# Nanobody replacements against a Streptomyces Smr/MutS family protein

The target was an Smr/MutS family protein from Streptomyces.

Target sequence: MHPIFRNNRDIELALRETLFRAASTGVDVVEIIPGKGTGRLKKRVLTFLAQRHIKKLYLRVETDATNAGRILVHLR

Starting nanobody, numbered sequentially: QVQLQESGGGLVQAGGSLRLSCAASGNISDINIMGWYRQAPGKERELVAGIISDGDTGYADSVKGRFTISRDNAKNTVYLQMNSLKPEDTAVYYCAVRVRNPRRSDTYENYWGQGTQVTVSS

The predicted pose of the binder on its target:
């Protein structure tokens, strides 16, 4: 799913809801594509994922510097 | 293997209340997430409420303030208290759980119940 939000609070709420739902339903991986900007959104997403209450929803985070900085969140 | 048994569904008039229960049994060591989903005819299954082992919760916007999820870790049971029911709450309600899989070290498995019908009449 590609988020269309730009507001910080909207992004974090949508991400938490997405991760919660994915974890609850058995999805393997959530792909987050912050876009081809300056990397600012990617850093914001990574900071959000590092929060303790969000870490409970996933197993690990994988980043790919070669593909617009996409982020893979492994749930299983 | 984990098995889920939902109960508490039924027919209720608008404004009424129901309490759903879902008991998990089988080879269970650690239930990470327990939750409720619902599916009305012609609609996609949607998250209603979920609760993590540490007590954190999540609710669909459509049920906030009316529904309360809770869990009893000793009984491996999750509850959904549904108050102020509306006809649009009519659906089959499914219990789902996320359980840590000790055989595959640091992985999770997800299990679903068979569903319980909730019908809210006007």
């Amino acid at each position: 799913m590609h988020p269309i939000f730009r507001n910080n609070r909207d992004i974090e709420l949508a991400l938490r809801e997405t991760l919660f739902r994915a974890a609850s339903t058995g999805v393997d991986v959530v792909e987050i594509i912050p876009g081809k900007g300056t990397g600012r959104l990617k850093k914001r997403v990574l900071t959000f994922l590092a929060q303790r209450h969000i870490k409970k929803l996933y197993l690990r985070v994988e980043t790919d510097a070669t593909n617009a900085g996409r982020i893979l969140v492994h749930l299983r | 293997q984990v098995q889920l048994q939902e109960s508490g569904g039924g027919l209720v008039q608008a404004g009424g209340s129901l309490r759903l229960s879902c008991a998990a049994s089988g080879n269970i060591s650690d239930i990470n997430i327990m939750g409720w989903y619902r599916q009305a005819p012609g609609k996609e299954r949607e998250l209603v409420a979920g609760i993590i082992s540490d007590g954190d919760t999540g609710y669909a916007d459509s049920v906030k303030g009316r529904f309360t999820i809770s869990r009893d870790n000793a009984k491996n049971t999750v509850y959904l208290q549904m108050n102020s029911l509306k006809p649009e709450d009519t659906a089959v309600y499914y219990c789902a759980v996320r359980v840590r899989n000790p055989r595959r070290s640091d992985t999770y498995e997800n299990y679903w119940g068979q569903g319980t019908q909730v019908t809210v009449s006007s």

All structures and binding effects described here were computed, not measured.

Round 1. The nanobody variant with R98N and Y108R had far lower predicted affinity than its parent, the starting design. In CDR3, Arg98 had packed against target Ala23 and hydrogen-bonded to the target backbone at Leu57 and Leu75, while Tyr108 had rested on target Leu59. Asparagine may be too short to make those bonds, but the variant could not be placed reliably.

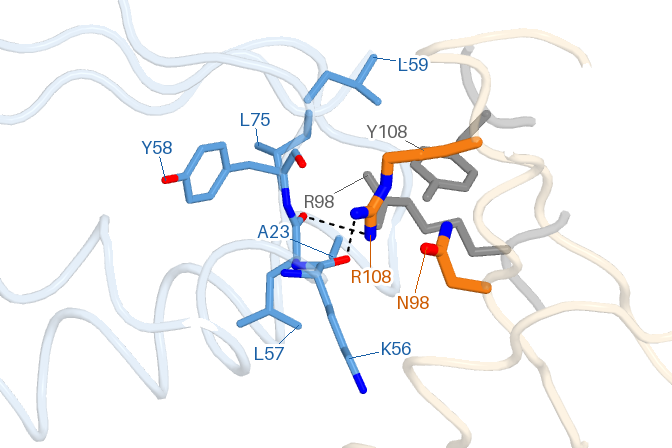
R98N and Y108R near target Ala23, Leu57, Leu59 and Leu75, with old side chains gray, new ones orange and target residues blue. Each close-up shows one of several predicted models, with close polar atoms joined by dashes; the text counts only contacts that most of the models share.

Round 2. In terms of predicted binding, I33S with R98Q was a large step backward, leaving no dependable complex. Ile33 in CDR1 had lain against target Phe20 and Ala23. Serine offers little nonpolar surface, and glutamine lacks arginine's reach and charge, so either replacement could have been responsible.

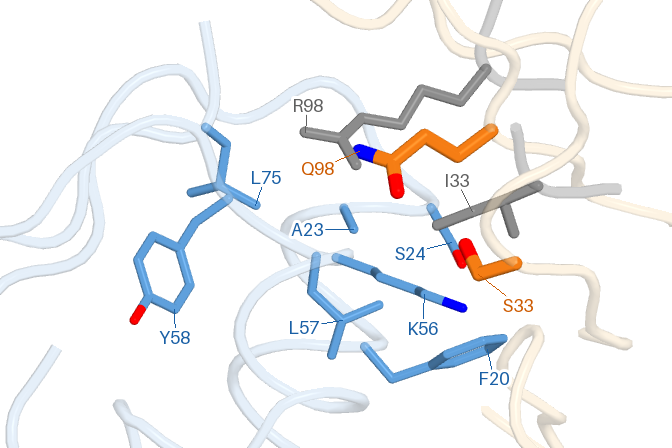
I33S and R98Q near target Phe20, Ala23, Leu57 and Leu75.

Round 3. Modeling suggested that N32E, G50W and N110Y greatly loosened binding, with no clear docking arrangement. Asn110 in CDR3 had hydrogen-bonded to the backbone of target Ala23 and Ser24, a geometry tyrosine was unlikely to reproduce. Nanobody Asn32 and Gly50 had only grazed target Lys56 and Phe20, respectively, and tryptophan may have lacked room.

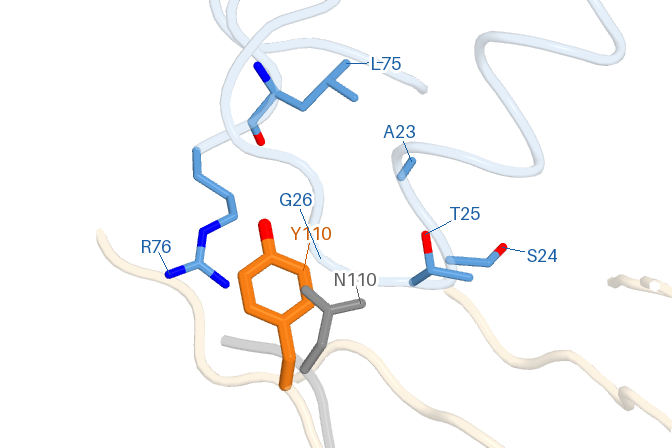
N110Y overlaid on the parent's pose, near target Ala23, Ser24 and Gly26.

Round 4. The CDR2 replacements D54Y and G58L were predicted to help binding, and this variant became the parent. Asp54's salt bridge to target Lys56 gave way to a glancing tyrosine contact. Leu58, however, packed against target Glu17 and Phe20, where glycine had offered almost nothing, and nanobody Asn32 gained a hydrogen bond to the target Lys56 backbone. These gains plausibly outweighed the lost charge pair.

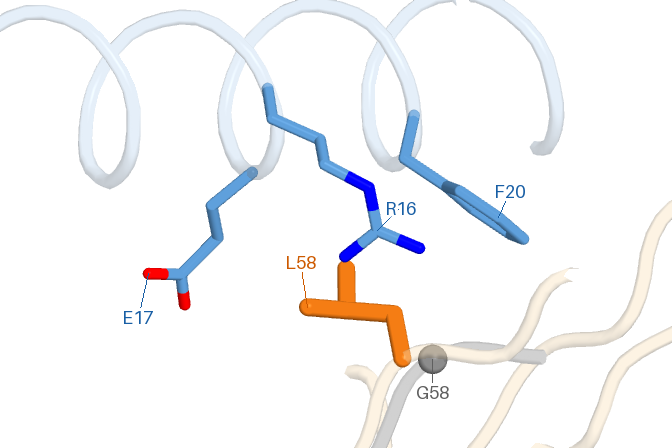
G58L near target Arg16, Glu17 and Phe20.

Round 5. Per the model, A96H with N110I in CDR3 probably left affinity about the same, and the parent was kept. His96 added packing against target Ser24. Ile110 still met target Gly26 but lacked asparagine's backbone bonds. In the framework, Tyr37 lost its hydrogen bond to target Ser24, and Trp112 its contact with target Thr25. The new packing may have offset these losses.

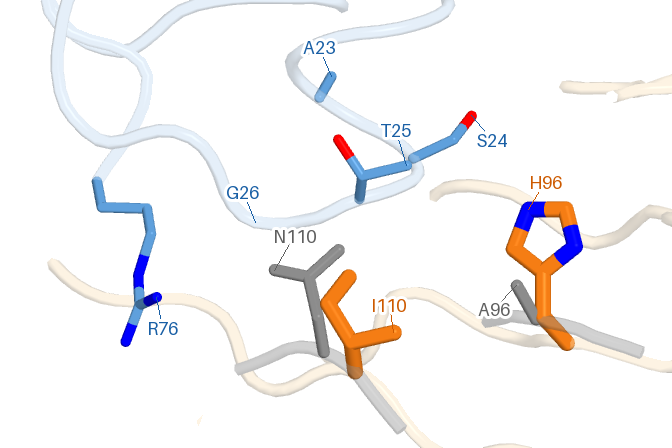
A96H and N110I near target Ala23, Ser24, Thr25 and Gly26.

Round 6. The computed binding change for L58F with R98N was a large decrease, and the variant's position was uncertain. The pair again removed the arginine that bonded to the target backbone. It also swapped the leucine against target Glu17 and Phe20 for a bulkier ring, whose separate effect was unknown.

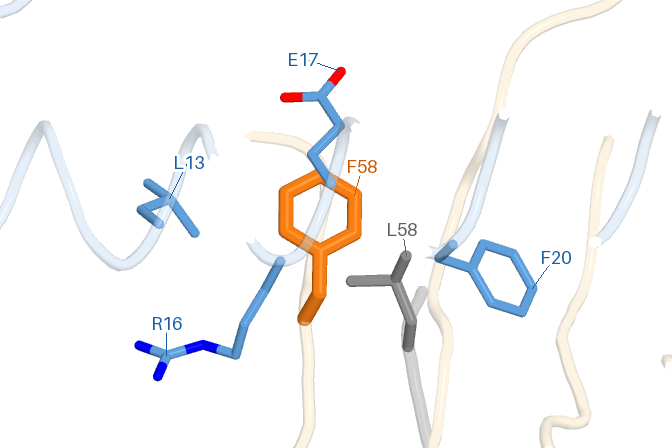
L58F near target Leu13, Arg16, Glu17 and Phe20.

Round 7. The variant with I52F and D106W had higher predicted affinity and became the parent. In CDR2, Ile52 had contacted target Phe20 and Lys56, whereas Phe52 spanned target Arg16, Phe20 and Leu57. Nanobody Tyr54 gained packing against target His53 and Ile54, and nanobody Asp56 against target Arg16, although nanobody Thr57 lost its backbone bond to that arginine. Trp106 in CDR3 only brushed target Leu59, as aspartate had. The ring at 52, suited to a largely nonpolar patch, was therefore the likelier contributor, though it was not tested alone.

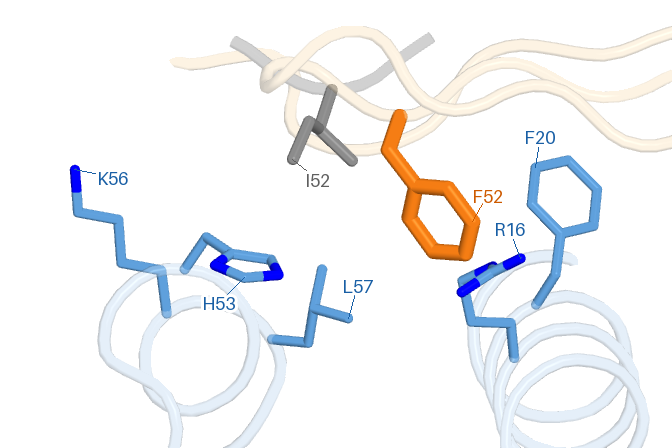
I52F near target Arg16, Phe20, Lys56 and Leu57.

Round 8. For predicted binding, G50Y with T107A was a major setback, yielding no trustworthy complex. Thr107 in CDR3 had made no lasting target contact. Gly50 in CDR2 had sat beside target Phe20, so crowding by tyrosine was the simpler inference.

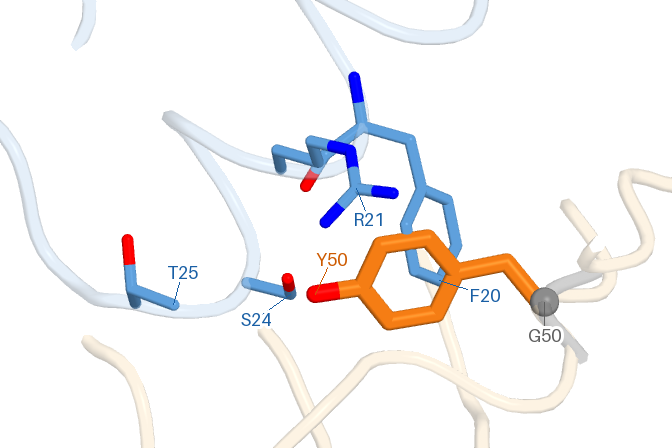
G50Y overlaid on the parent's pose, near target Phe20, Arg21 and Ser24.

Round 9. Modeling indicated that G50R with F52Y sharply weakened binding, leaving the new contacts unresolved. Both replacements brought polar groups toward target Phe20: a long, charged side chain in place of glycine, and a hydroxyl on the ring that had packed there. Burying either could have been costly.

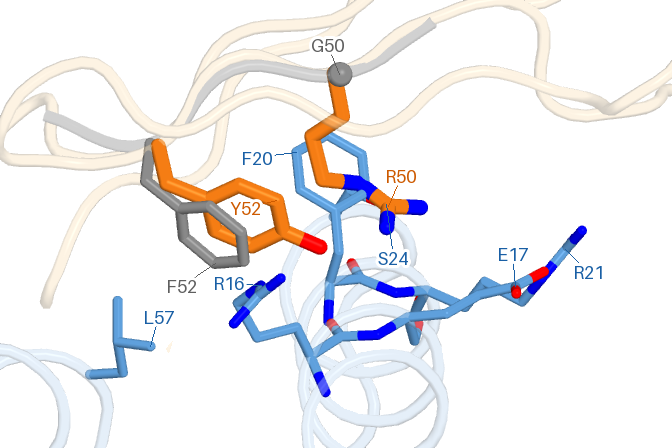
G50R and F52Y overlaid on the parent's pose, near target Arg16, Phe20 and Leu57.

Round 10. Together, I33R, I51M and Y108A were predicted to hurt binding severely, with no reliable placement. Nanobody Ile33 had packed against target Phe20, Ala23 and Ser24, a patch probably ill suited to arginine. The other two positions had less contact to lose: Ile51 had only skimmed target Phe20, and Tyr108, in this parent, target Lys56, Leu75 and Arg76.

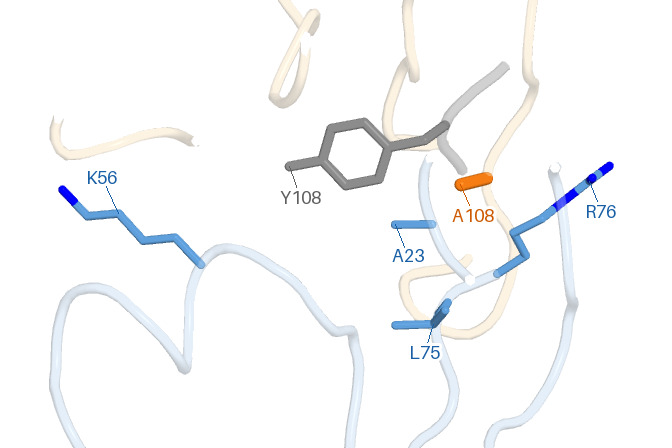
Y108A overlaid on the parent's pose, near target Lys56, Leu75 and Arg76.

Round 11. Per the model, S53I, D56E and Y108F probably boosted affinity, and all three were carried forward. In CDR2, Ile53 packed against target Lys56, whereas serine had made no steady contact. Glu56 lay against target His53, giving up aspartate's salt bridge to target Arg16. In CDR3, Phe108 settled on target Leu59. Nanobody Phe52 also exchanged target Arg16 for His53 and Ile54, and nanobody Tyr54 exchanged target Ile54 for Arg52. Broader nonpolar packing may explain the joint gain.

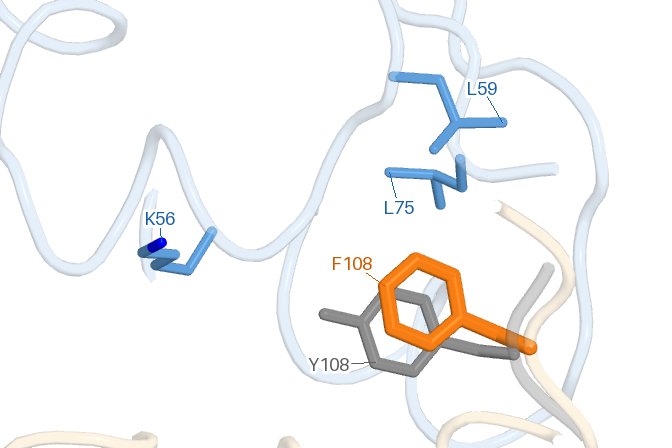
Y108F near target Lys56, Leu59 and Leu75.

Round 12. The computed effect of G50D with F108I was a steep drop in binding, without a well-defined complex. Aspartate would have put a charge beside target Phe20, and isoleucine may not have reached target Leu59 as the phenyl ring had.

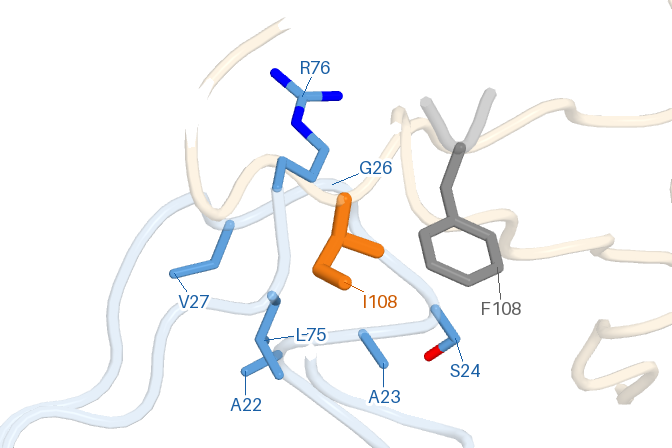
F108I overlaid on the parent's pose, near target Ala23, Leu75 and Arg76.

Round 13. The variant with F52Y and L58S had far lower predicted affinity and no settled position. Nanobody Phe52 had nestled among target Phe20, His53, Ile54 and Leu57, and nanobody Leu58 against target Arg16 and Phe20. Adding a hydroxyl to one and shrinking the other presumably disrupted this hydrophobic cluster.

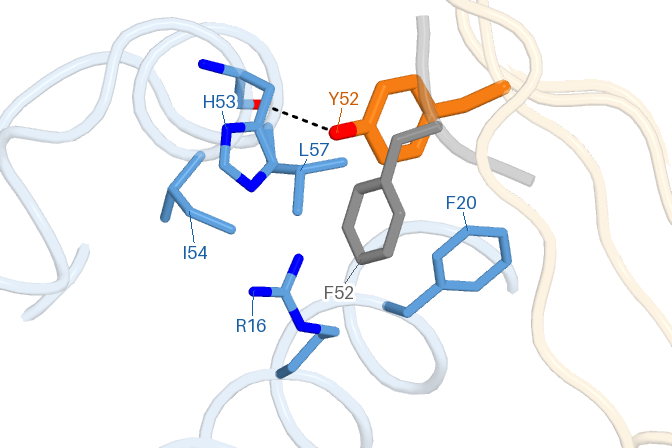
F52Y near target Phe20, His53, Ile54 and Leu57.

Round 14. In predicted binding, Y54A with R98K was a large step back from the parent, and its contacts were uncertain. Alanine removed the ring that had covered target Arg52, His53 and Lys56. Lysine kept the charge at 98 but lacked the branched guanidinium group that probably let arginine bridge two backbone sites.

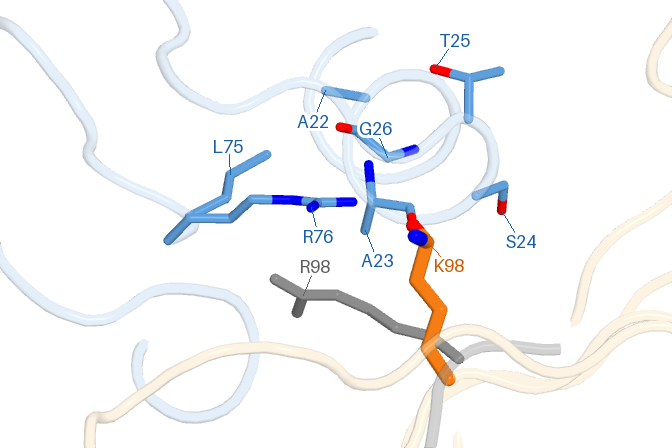
R98K near target Ala23, Ser24 and Leu75.

Round 15. The modeled complex suggested that Y54I with R98V loosened binding. Isoleucine at nanobody position 54 kept only target His53 among tyrosine's partners. Val98 packed against target Ala23 and Ser24 but could not supply arginine's hydrogen bonds. Nanobody Asn32 and Ile53 also lost their respective bond and packing with target Lys56. New packing elsewhere, against target Arg16 and Leu57, apparently did not compensate.

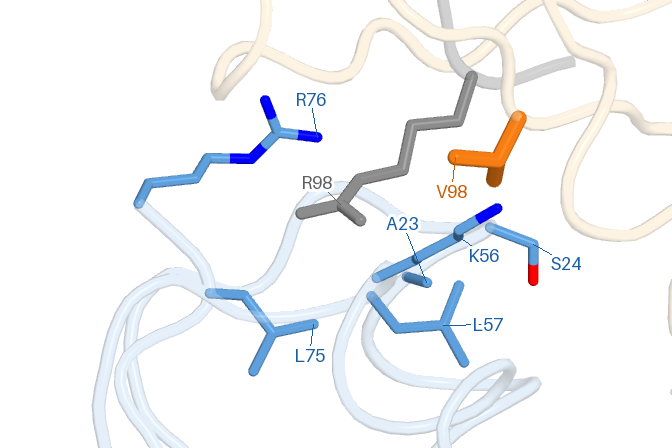
R98V near target Ala23, Ser24, Leu57 and Leu75.

Round 16. The combination of I33L, E56R and T57I was predicted to hurt binding greatly, giving no credible arrangement. Leucine would have reshaped the fit against target Phe20, Ala23, Ser24 and Leu57. Arginine, replacing the glutamate on target His53, may have been repelled by target Arg16. In this parent, nanobody Thr57 again made a backbone hydrogen bond with Arg16, which isoleucine could have disturbed indirectly.

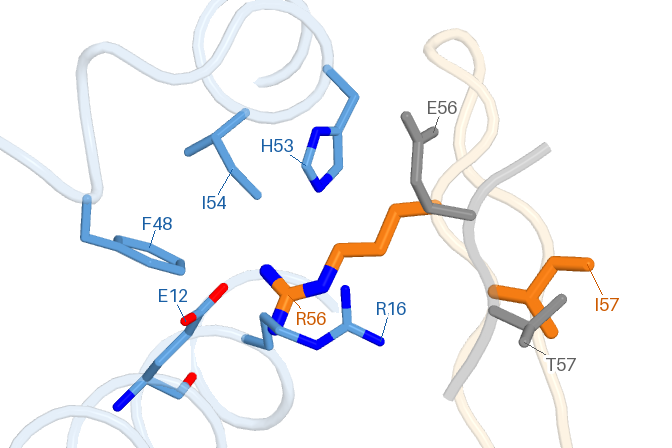
E56R and T57I overlaid on the parent's pose, near target Arg16 and His53.

Round 17. According to the model, N32S, G35Y and R98L probably lowered affinity substantially, and no dependable complex emerged. Nanobody Asn32 and Arg98 had both bonded to the target backbone, the first at Lys56 and the second at Leu57 and Leu75. Besides endangering those bonds, the variant added CDR1 bulk where Gly35 had just reached target Phe20.

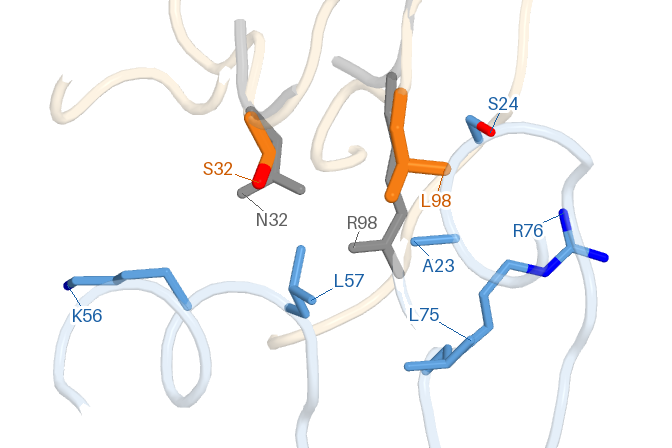
N32S and R98L overlaid on the parent's pose, near target Lys56, Leu57 and Leu75.

Round 18. The computed binding change for G50I, F52K and R98V was a large decrease, with the docking unresolved. Isoleucine added bulk beside target Phe20, lysine put a charge into the neighboring hydrophobic cluster, and valine removed the donor to the target backbone. Any of these could have contributed.

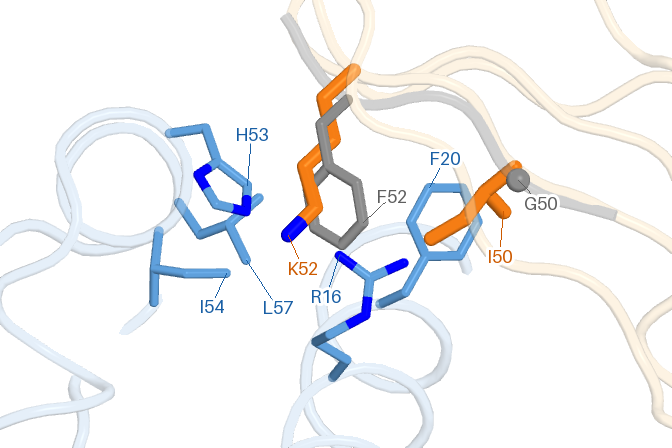
G50I and F52K overlaid on the parent's pose, near target Phe20, Ile54 and Leu57.

The best design came from round 11 and was predicted to bind far better than the start. It carried I52F, S53I, D54Y, D56E, G58L, D106W and Y108F.

Final sequence: QVQLQESGGGLVQAGGSLRLSCAASGNISDINIMGWYRQAPGKERELVAGIFIYGETLYADSVKGRFTISRDNAKNTVYLQMNSLKPEDTAVYYCAVRVRNPRRSWTFENYWGQGTQVTVSS

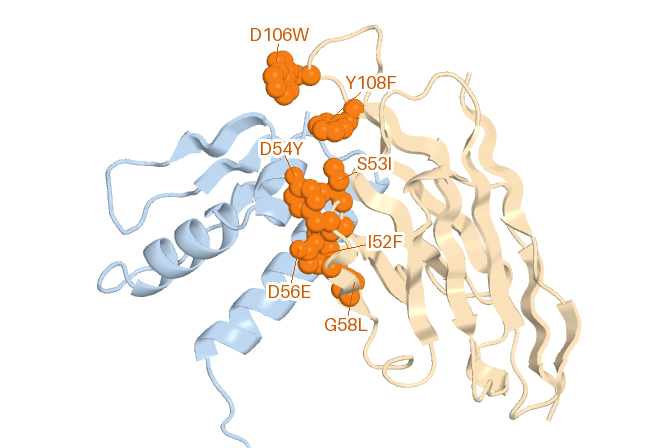
The final complex, with the target pale blue, the nanobody pale orange and side chains that differ from the start as orange spheres.

Overall, the predictions favored nonpolar coverage of target Phe20 and its neighbors by nanobody Ile33, Leu47, Phe52 and Leu58. Around this core, they favored hydrophobic or aromatic side chains: Ile53 and Tyr54 along the target helix bearing Arg52, His53 and Lys56, and Phe108 on target Leu59. The best design also bonded to the target backbone through Arg98, Asn32 and Asn110, although the Asn110 bonds were lost in one variant at little net cost. Salt bridges to target Lys56 and Arg16 appeared dispensable.

The predictions disfavored every variant that replaced nanobody Arg98, Gly50 or Ile33, or put a polar group at position 52. Because those replacements always came with others, these cautions rest on recurring patterns rather than isolated effects.